The starting design was a 93-residue minibinder set against bacterial chromate reductase. All structures here were modeled, and every effect on binding is a prediction drawn from them, not a measurement.

Target sequence: MEGIIFITPEHNRSLPAALKNALDVGSRPYGKSVWNSKPAMIISSSISGISGFGANHHLRQSLTFLNMPTMQQPEIYLANVQDYFNEKGELVKEDSAKFLKDALKSYLNFAEKYLK

Starting binder: GRRTFRFRSNQPIPRDDAGWIALRIVRALLLEEYPDEPAPFNFVVATDDGVYVFRGVIRDGRITIRPLRAEDQAPLAALAGPDEFVEEVELER

Backbone model:
């Protein structure tokens, strides 16, 4: 069994329609859900200062019903994601990057408990 | 048909797509050495062009991200449907 990291922008204060459709398609037929029991992490992302709070939590609500153990803390909202890289393509937003790196480590530890 | 995309981590991102940029950020942060075996997770990435499913692969101290294949996990790989993109994402340092 493998875990899933969701990366989603926010469309109209919610998750994109295509992502919701993927959740619905993958949940069927009964007894064959691709989502069930897979540990998840949610990363919402935006090119603007509004960091996808609505999309993040709307997705989280759906994953709860799909029976995906979802890492509760930390919550990950990435604003102004284009600013993470300089003109040379180097990662430069150090404090935000460290937070996300620590969150990824937390997810790996969280997921390990469910993958065995 | 659909398109296949290829990205290199050291190039400017040519698209203003929050999903692709966030995936690149995550890839850059997974710089720790790992054993040569698949990562225990996959990515479901929503972009302006649709939803893509990738598998993390750890090899020689590098992580690469490739499209999830039916041989990896057929039900998850099939989420794109018959008209969906086949996405190849190669994020290099």
């Amino acid at each position: 069994m493998e875990g899933i990291i969701f990366i989603t922008p926010e469309h109209n204060r919610s998750l994109p329609a295509a992502l919701k459709n993927a959740l619905d398609v993958g949940s069927r037929p009964y007894g064959k859900s691709v989502w069930n029991s897979k540990p998840a992490m949610i990363i919402s992302s935006s090119i603007s200062g509004i960091s996808g709070f609505g999309a993040n939590h709307h997705l989280r609500q759906s994953l709860t019903f799909l029976n995906m153990p979802t890492m509760q803390q930390p919550e990950i909202y990435l604003a102004n994601v284009q600013d993470y890289f300089n003109e040379k393509g180097e990662l430069v937003k150090e404090d935000s990057a460290k937070f996300l790196k620590d969150a990824l480590k937390s997810y790996l530890n969280f997921a390990e408990k469910y993958l065995k | 048909g659909r398109r296949t995309f290829r990205f290199r981590s050291n190039q400017p991102i040519p698209r203003d797509d929050a999903g692709w940029i966030a995936l690149r950020i995550v890839r850059a942060l997974l710089l720790e050495e790992y054993p040569d075996e698949p990562a225990p997770f996959n990515f479901v990435v929503a972009t302006d062009d649709g939803v893509y499913v990738f598998r993390g692969v750890i090899r020689d101290g590098r992580i690469t991200i490739r499209p999830l294949r039916a041989e990896d996990q057929a039900p998850l790989a099939a989420l794109a449907g018959p008209d969906e993109f086949v996405e190849e994402v190669e994020l290099e340092r």

The binder's first strand paired with a target strand, its Asn42, Val44 and Ala46 forming backbone hydrogen bonds along target Gly3, Ile5 and Ile7. Its first helix lay across a largely hydrophobic surface that included target Val81, Phe85, Leu100 and Leu104, while its second helix covered target Val34 and Trp35. Each mutant was made from, and compared with, the best design so far, called the incumbent.

## Mutant 1

Ile21→Ala shortened a first-helix side chain that rested on target Val81 and Gln82. Predicted binding was essentially unchanged, and the starting design remained the incumbent. Alanine still reached target Val81, suggesting that the other contact added little.

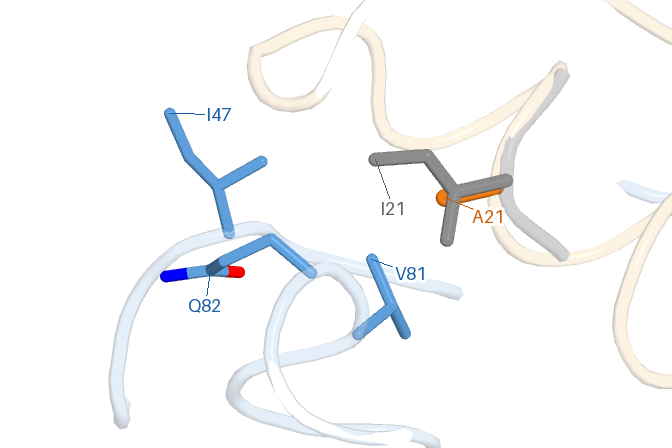
Ile21→Ala beside target Ile47, Val81 and Gln82, with the old side chain gray, the new one orange and target residues blue. In every panel, a dashed line is a polar contact in that particular model; the description keeps to bonds found in a majority of the models.

## Mutant 2

Ala39→Arg, Pro75→Ala, Ala78→Glu and Phe85→Trp were made together. Of these binder residues, only Pro75 had reached the target, grazing its Val34. Predicted binding was improved, and all four mutations passed into the new incumbent.

Arg39, in a loop, now lay against target Leu108, a contact suited to arginine's long aliphatic stem. Ala75 made only light contacts, and Glu78 and Trp85 no steady ones. Nearby, binder Pro40 and Asn42 gained contacts with the target's N-terminal residues. This comparison alone could not apportion the credit.

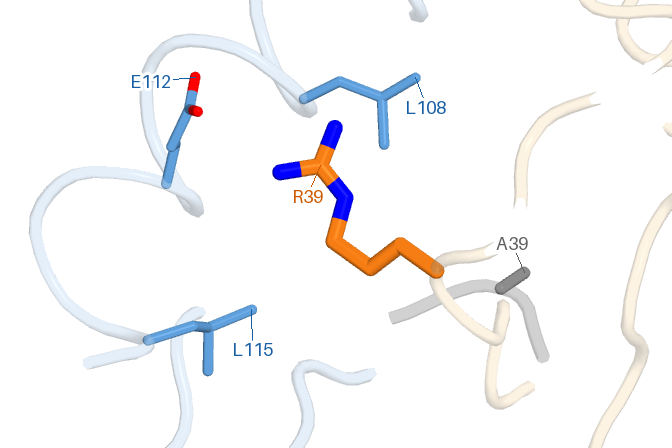
Ala39→Arg with target Leu108, Glu112 and Leu115.

## Mutant 3

This mutant combined Tyr34→Gln, Phe41→Gly, Arg69→Trp and Asp72→Tyr. Both original aromatic residues had touched target Leu108, Arg69 had brushed the target's N-terminus, and Asp72 had formed a salt bridge with target Lys38. The mutant scored far below the incumbent.

The new residues made faint contacts at most, and the salt bridge was gone. Lost packing, lost charge pairing and a flexible glycine in the pairing strand could each have contributed.

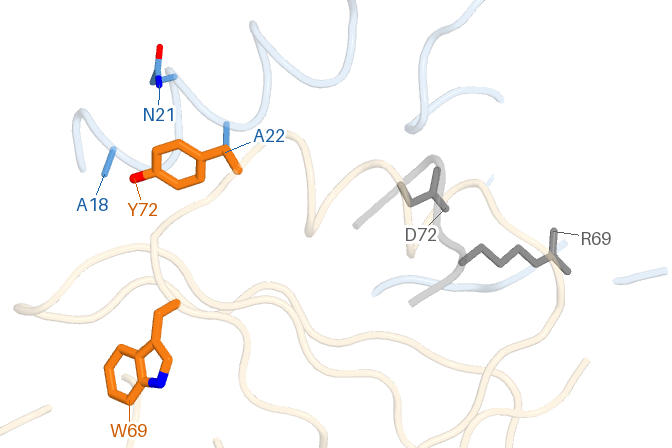
Asp72→Tyr and Arg69→Trp with target Ala18, Asn21 and Ala22, the old binder overlaid on the new pose.

## Mutant 4

Ala22→Val enlarged a first-helix residue that lightly touched target Ile7, Ser45 and Leu78. It came out level in the prediction and was not kept. Valine fitted against target Ile7, Ile43, Leu78 and Val81, but binder Ala18 lost its backbone hydrogen bond to target Ser45, and binder Ile25 left target Val81. Gains and losses may have cancelled.

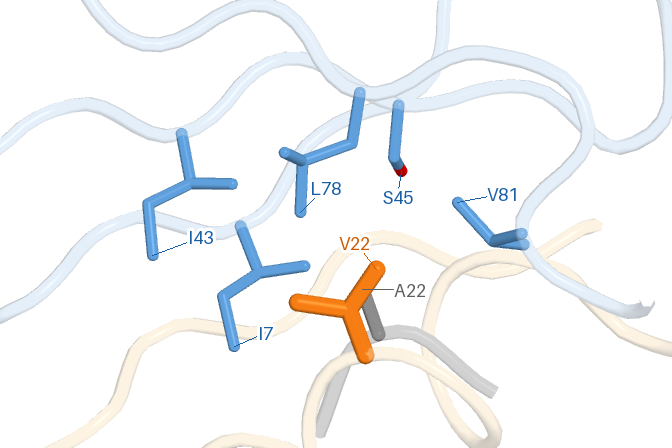
Ala22→Val among target Ile7, Ile43, Ser45, Leu78 and Val81.

## Mutant 5

Phe41→Met replaced the first-strand ring that leaned on target Leu108. Predicted binding was about the same, so the incumbent stood. Methionine reached target Ile5 as well as Leu108, suggesting that a flexible hydrophobic chain could stand in for the ring.

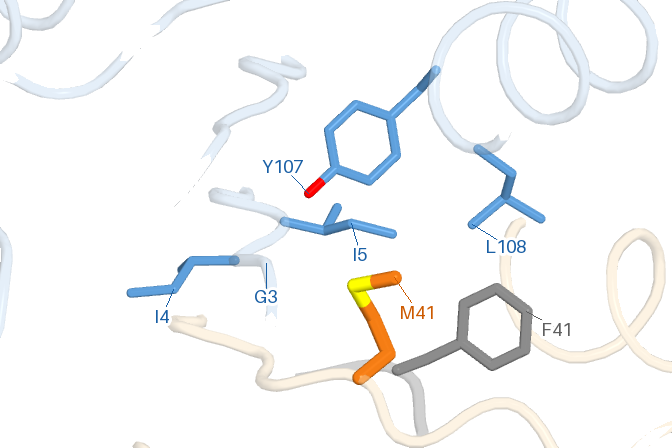
Phe41→Met with target Gly3, Ile4, Ile5, Tyr107 and Leu108.

## Mutant 6

Arg39→Ala reversed one mutation of mutant 2, removing a side chain that lay on target Leu108. The reversion was predicted to diminish binding. Alanine made no steady contact, and binder Glu33, Tyr34 and Pro40 also lost contacts. This isolated Arg39 as a contributor, perhaps because it helped seat the surrounding loop.

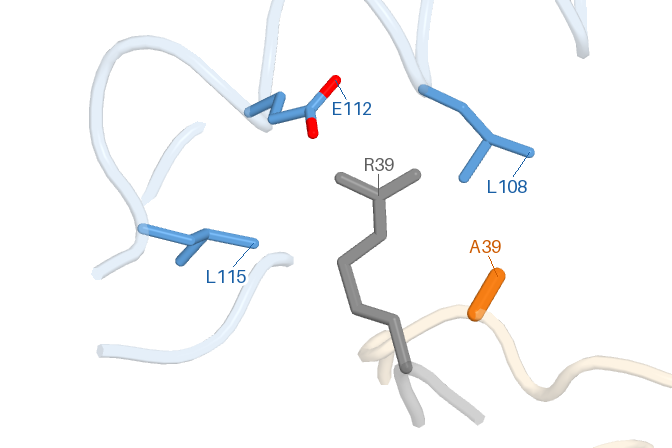
Arg39→Ala with target Leu108, Glu112 and Leu115.

## Mutant 7

Val44→Phe altered the middle of the pairing strand, where valine nestled against target Ile4, Phe6 and Trp35. The mutant was predicted to bind far worse.

Phenylalanine kept those neighbours and its backbone hydrogen bonds. However, binder Asn42 lost a hydrogen bond to target Gly3, and the second helix lost contacts with target Val34 and Trp35. The ring was probably too bulky to fit without disturbing its surroundings.

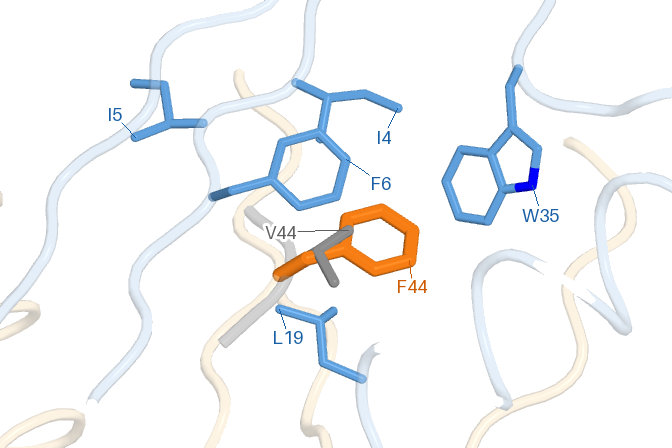
Val44→Phe among target Ile4, Ile5, Phe6, Leu19 and Trp35.

## Mutant 8

Arg69→Trp, part of mutant 3, now appeared alone, replacing an arginine that skimmed target Met1 and Glu2. It scored on a par with the incumbent and was not adopted. Tryptophan had no steady target contact. Mutant 3's large drop therefore probably depended on its other mutations.

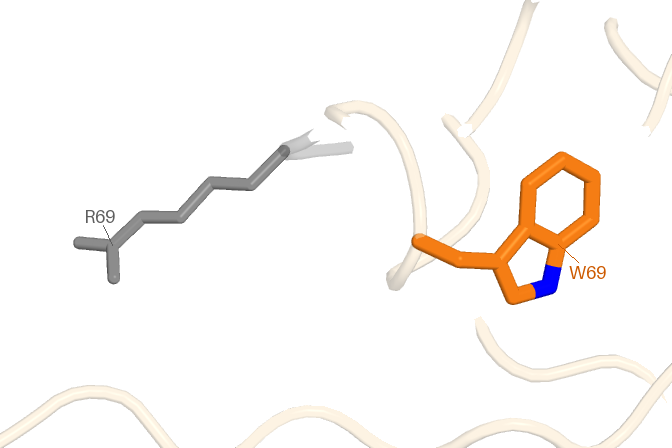
Arg69→Trp, the old binder overlaid on the new pose, with no target residue near enough to draw.

## Mutant 9

Arg24→Tyr changed a first-helix residue that touched target Phe85 and hydrogen-bonded to the backbone of target Gly89. Predicted binding was reduced.

Tyrosine met target Phe85, Leu91, Ala97 and Leu100, but the pose shifted. The arginine's hydrogen bond disappeared, and binder Ala18 came away from target Ser45 and Ser46. The added hydrophobic contact apparently did not repay the displacement.

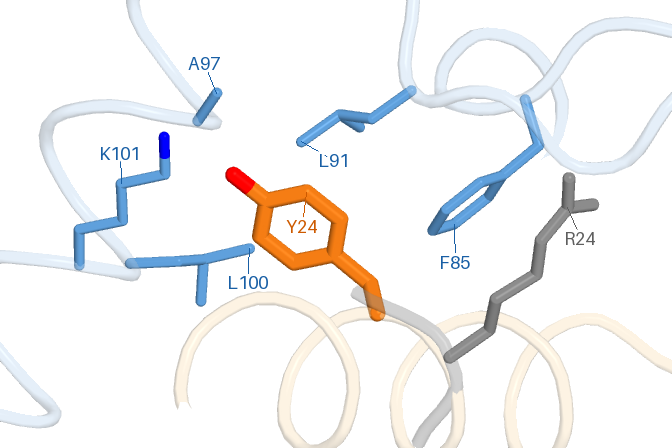
Arg24→Tyr with target Phe85, Leu91, Ala97, Leu100 and Lys101, the old binder overlaid on the new pose.

## Mutant 10

Leu29→Ile, Leu30→Ile, Glu32→Ile and Glu33→Gln all fell in the first helix. Leu29 had contacted target Leu91, Ala97, Leu100, Lys101 and Leu104, sharing the last with Leu30. The glutamates had formed salt bridges with target Lys101 and Lys105. The mutant came out behind in the prediction.

Ile29 retained only target Leu104, Ile30 had no steady contact, and both salt bridges vanished. Poorer packing by β-branched side chains and the loss of negative charge were both plausible causes.

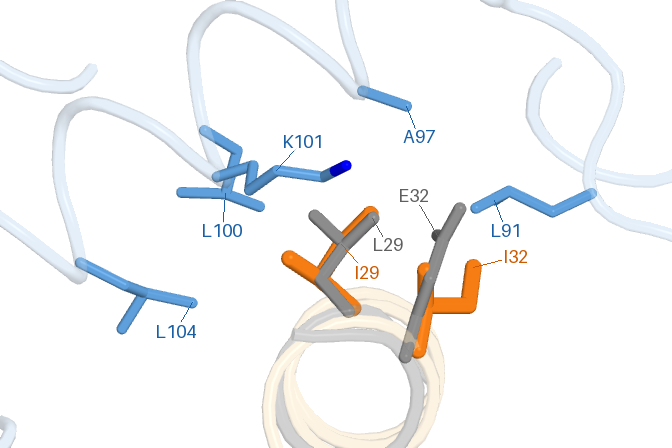
Leu29→Ile and Glu32→Ile with target Leu91, Ala97, Leu100, Lys101 and Leu104.

## Mutant 11

Asp16→Val replaced a loop residue in marginal contact with target Ile47. The mutant scored below the incumbent. Valine made the same slight contact, so the interface offered no explanation. Aspartate may have better stabilized the start of the adjoining helix.

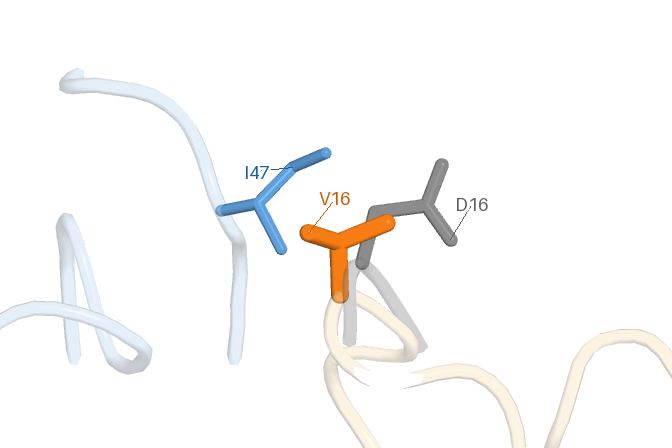
Asp16→Val beside target Ile47.

## Mutant 12

Arg15→Met, Phe43→Tyr, Val44→Ile and Leu79→Ile came together. Arg15 had lacked a steady contact, Phe43 and Val44 had lain along the target strand, and Leu79 had touched target Asn21, Ala22 and Val25. The combination was predicted to bind worse.

Tyr43 and Ile44 kept their predecessors' partners, and Met15 grazed target Gln82. Ile79 lost its hold, and binder Asn42 lost its hydrogen bond to target Glu2. Either loss, or extra bulk at position 44, might have been responsible.

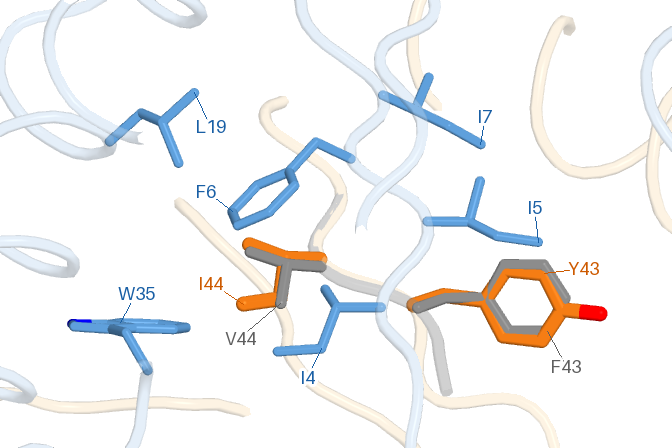
Val44→Ile and Phe43→Tyr with target Ile4, Ile5, Phe6, Ile7, Leu19 and Trp35.

## Mutant 13

The mutations were Leu29→Gln, Arg39→Gln, Glu71→Gln and Asp72→Gly. Leu29 had occupied the patch around target Leu100, and Arg39 had met target Leu108. Both acidic residues had bordered target Val34, with Asp72 also pairing with target Lys38. Predicted binding was reduced.

Gln29 no longer reached target Leu91 or Leu104, and the other new residues made faint contacts or none. A polar amide on a hydrophobic patch was a likely cost, though inseparable from the missing salt bridge and weakened loop contact.

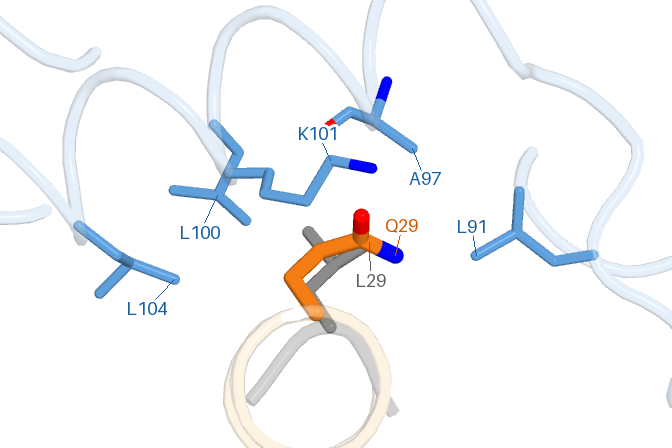
Leu29→Gln with target Leu91, Ala97, Leu100, Lys101 and Leu104.

## Mutant 14

Arg55→Glu reversed the charge of a second-strand residue that formed a salt bridge with target Glu2. It was predicted to diminish binding. Glu55 made no steady contact, consistent with attraction giving way to repulsion between carboxylates.

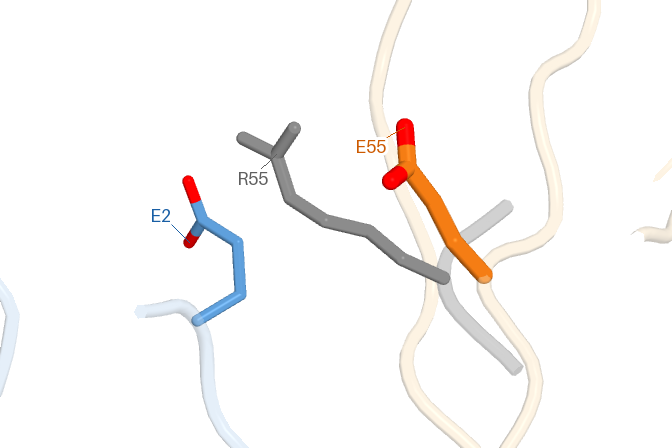
Arg55→Glu with target Glu2.

## Mutant 15

Ile21→Ala returned, now alongside the mutations carried from mutant 2. Isoleucine had again rested on target Val81 and Gln82. This time the mutant scored above the incumbent and replaced it.

Alanine kept only target Val81, as before, and binder Leu29 lost contact with target Leu104. These changes did not explain the gain. The value of the smaller side chain may have depended on the rest of the sequence.

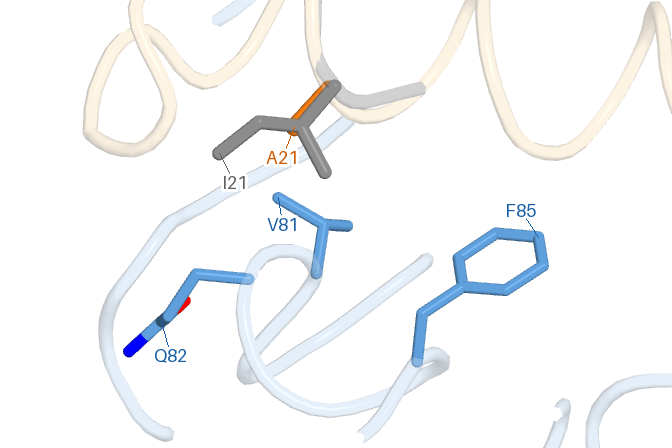
Ile21→Ala with target Val81, Gln82 and Phe85.

## Mutant 16

Leu30→Ile, Glu33→Gln, Val51→Ile and Ala75→Leu were combined. Leu30 had touched target Leu104, and Glu33 had paired with target Lys105. Val51 had sat against target Ala18 and Leu19, while Ala75 had skimmed target Val25, Gly26 and Val34. The mutant came out far behind in the prediction.

Both isoleucines preserved the old contacts, and Leu75 settled on target Val34 and Trp35. Gln33 exchanged the salt bridge for a hydrogen bond to the backbone of target Lys101. Lost charge pairing or crowding could have mattered. Mutant 10 shared the mutations at positions 30 and 33, but neither mutant isolated them.

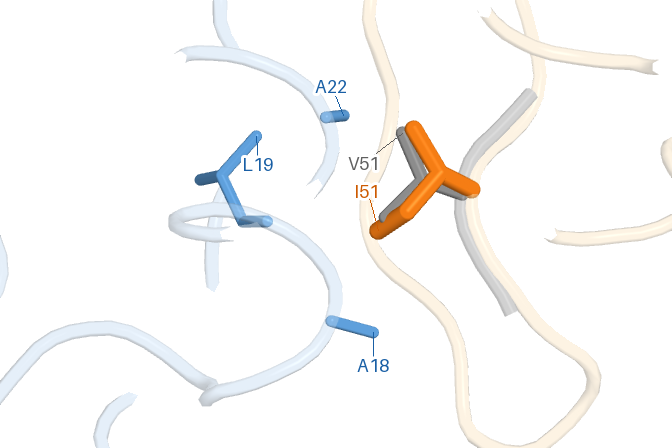
Val51→Ile with target Ala18, Leu19 and Ala22.

## Mutant 17

Thr4→Val swapped a hydroxyl for a methyl group at a loop position with no steady target contact. Predicted binding was greatly reduced. Valine also stayed clear of the target, although binder Asp72 lost its salt bridge with target Lys38, among other shifts. No direct contact explained the drop, which may have reflected a change in the binder's own fold.

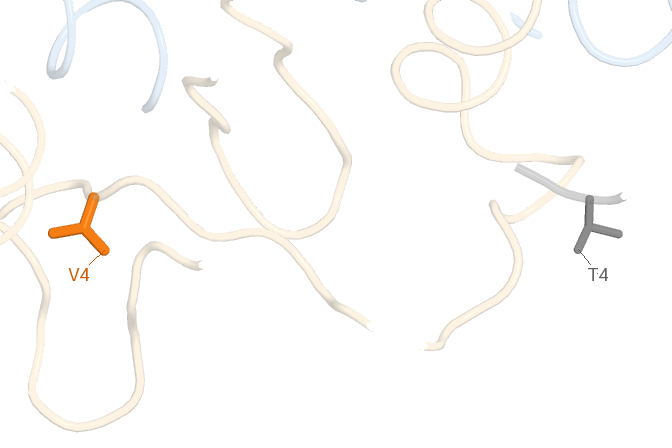
Thr4→Val, the old binder overlaid on the new pose, with no target residue near enough to draw.

## The final design and what the target favors

Mutant 15 was the best design overall, carrying Ile21→Ala, Ala39→Arg, Pro75→Ala, Ala78→Glu and Phe85→Trp. It was predicted to bind far better than the start, and its interface was modeled with confidence.

Final binder: GRRTFRFRSNQPIPRDDAGWAALRIVRALLLEEYPDEPRPFNFVVATDDGVYVFRGVIRDGRITIRPLRAEDQAALAELAGPDEWVEEVELER

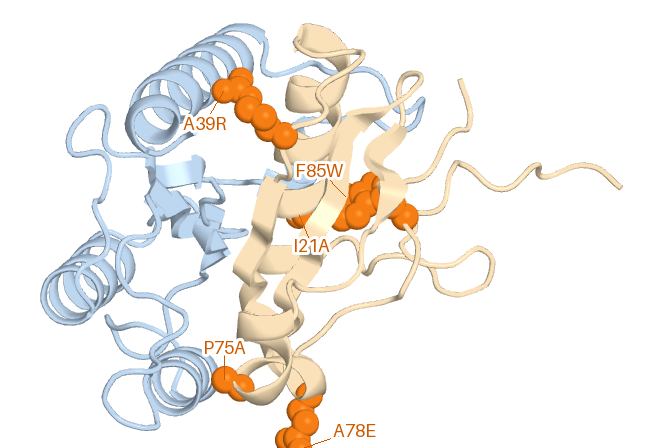
The final complex, with the target pale blue, the binder pale orange and side chains that differ from the start as orange spheres.

The predictions favor a binder that pairs a strand with the target's Gly3 to Ile7 segment and covers the hydrophobic surfaces on either side. In that strand, they favor compact valine at position 44 and a substantial hydrophobe, phenylalanine or methionine, at 41. Arginine is preferred to alanine at 39, beside target Leu108. In the first helix, they favor alanine at 21, at least in the final sequence, and arginine over tyrosine at 24. Leucines at 29, 30 and 79 and tyrosine at 34 also appear worth keeping, though they were changed only in combination.

The predictions also favor complementary charges, most directly binder Arg55 opposite target Glu2. Combined mutants give weaker support to acidic residues at binder positions 32, 33 and 72, facing target Lys101, Lys105 and Lys38. The changes to avoid are a bulky ring at 44, a reversed charge at 55, added packing that displaces the first helix, and valine in place of Thr4 or Asp16, however little those two residues touch the target.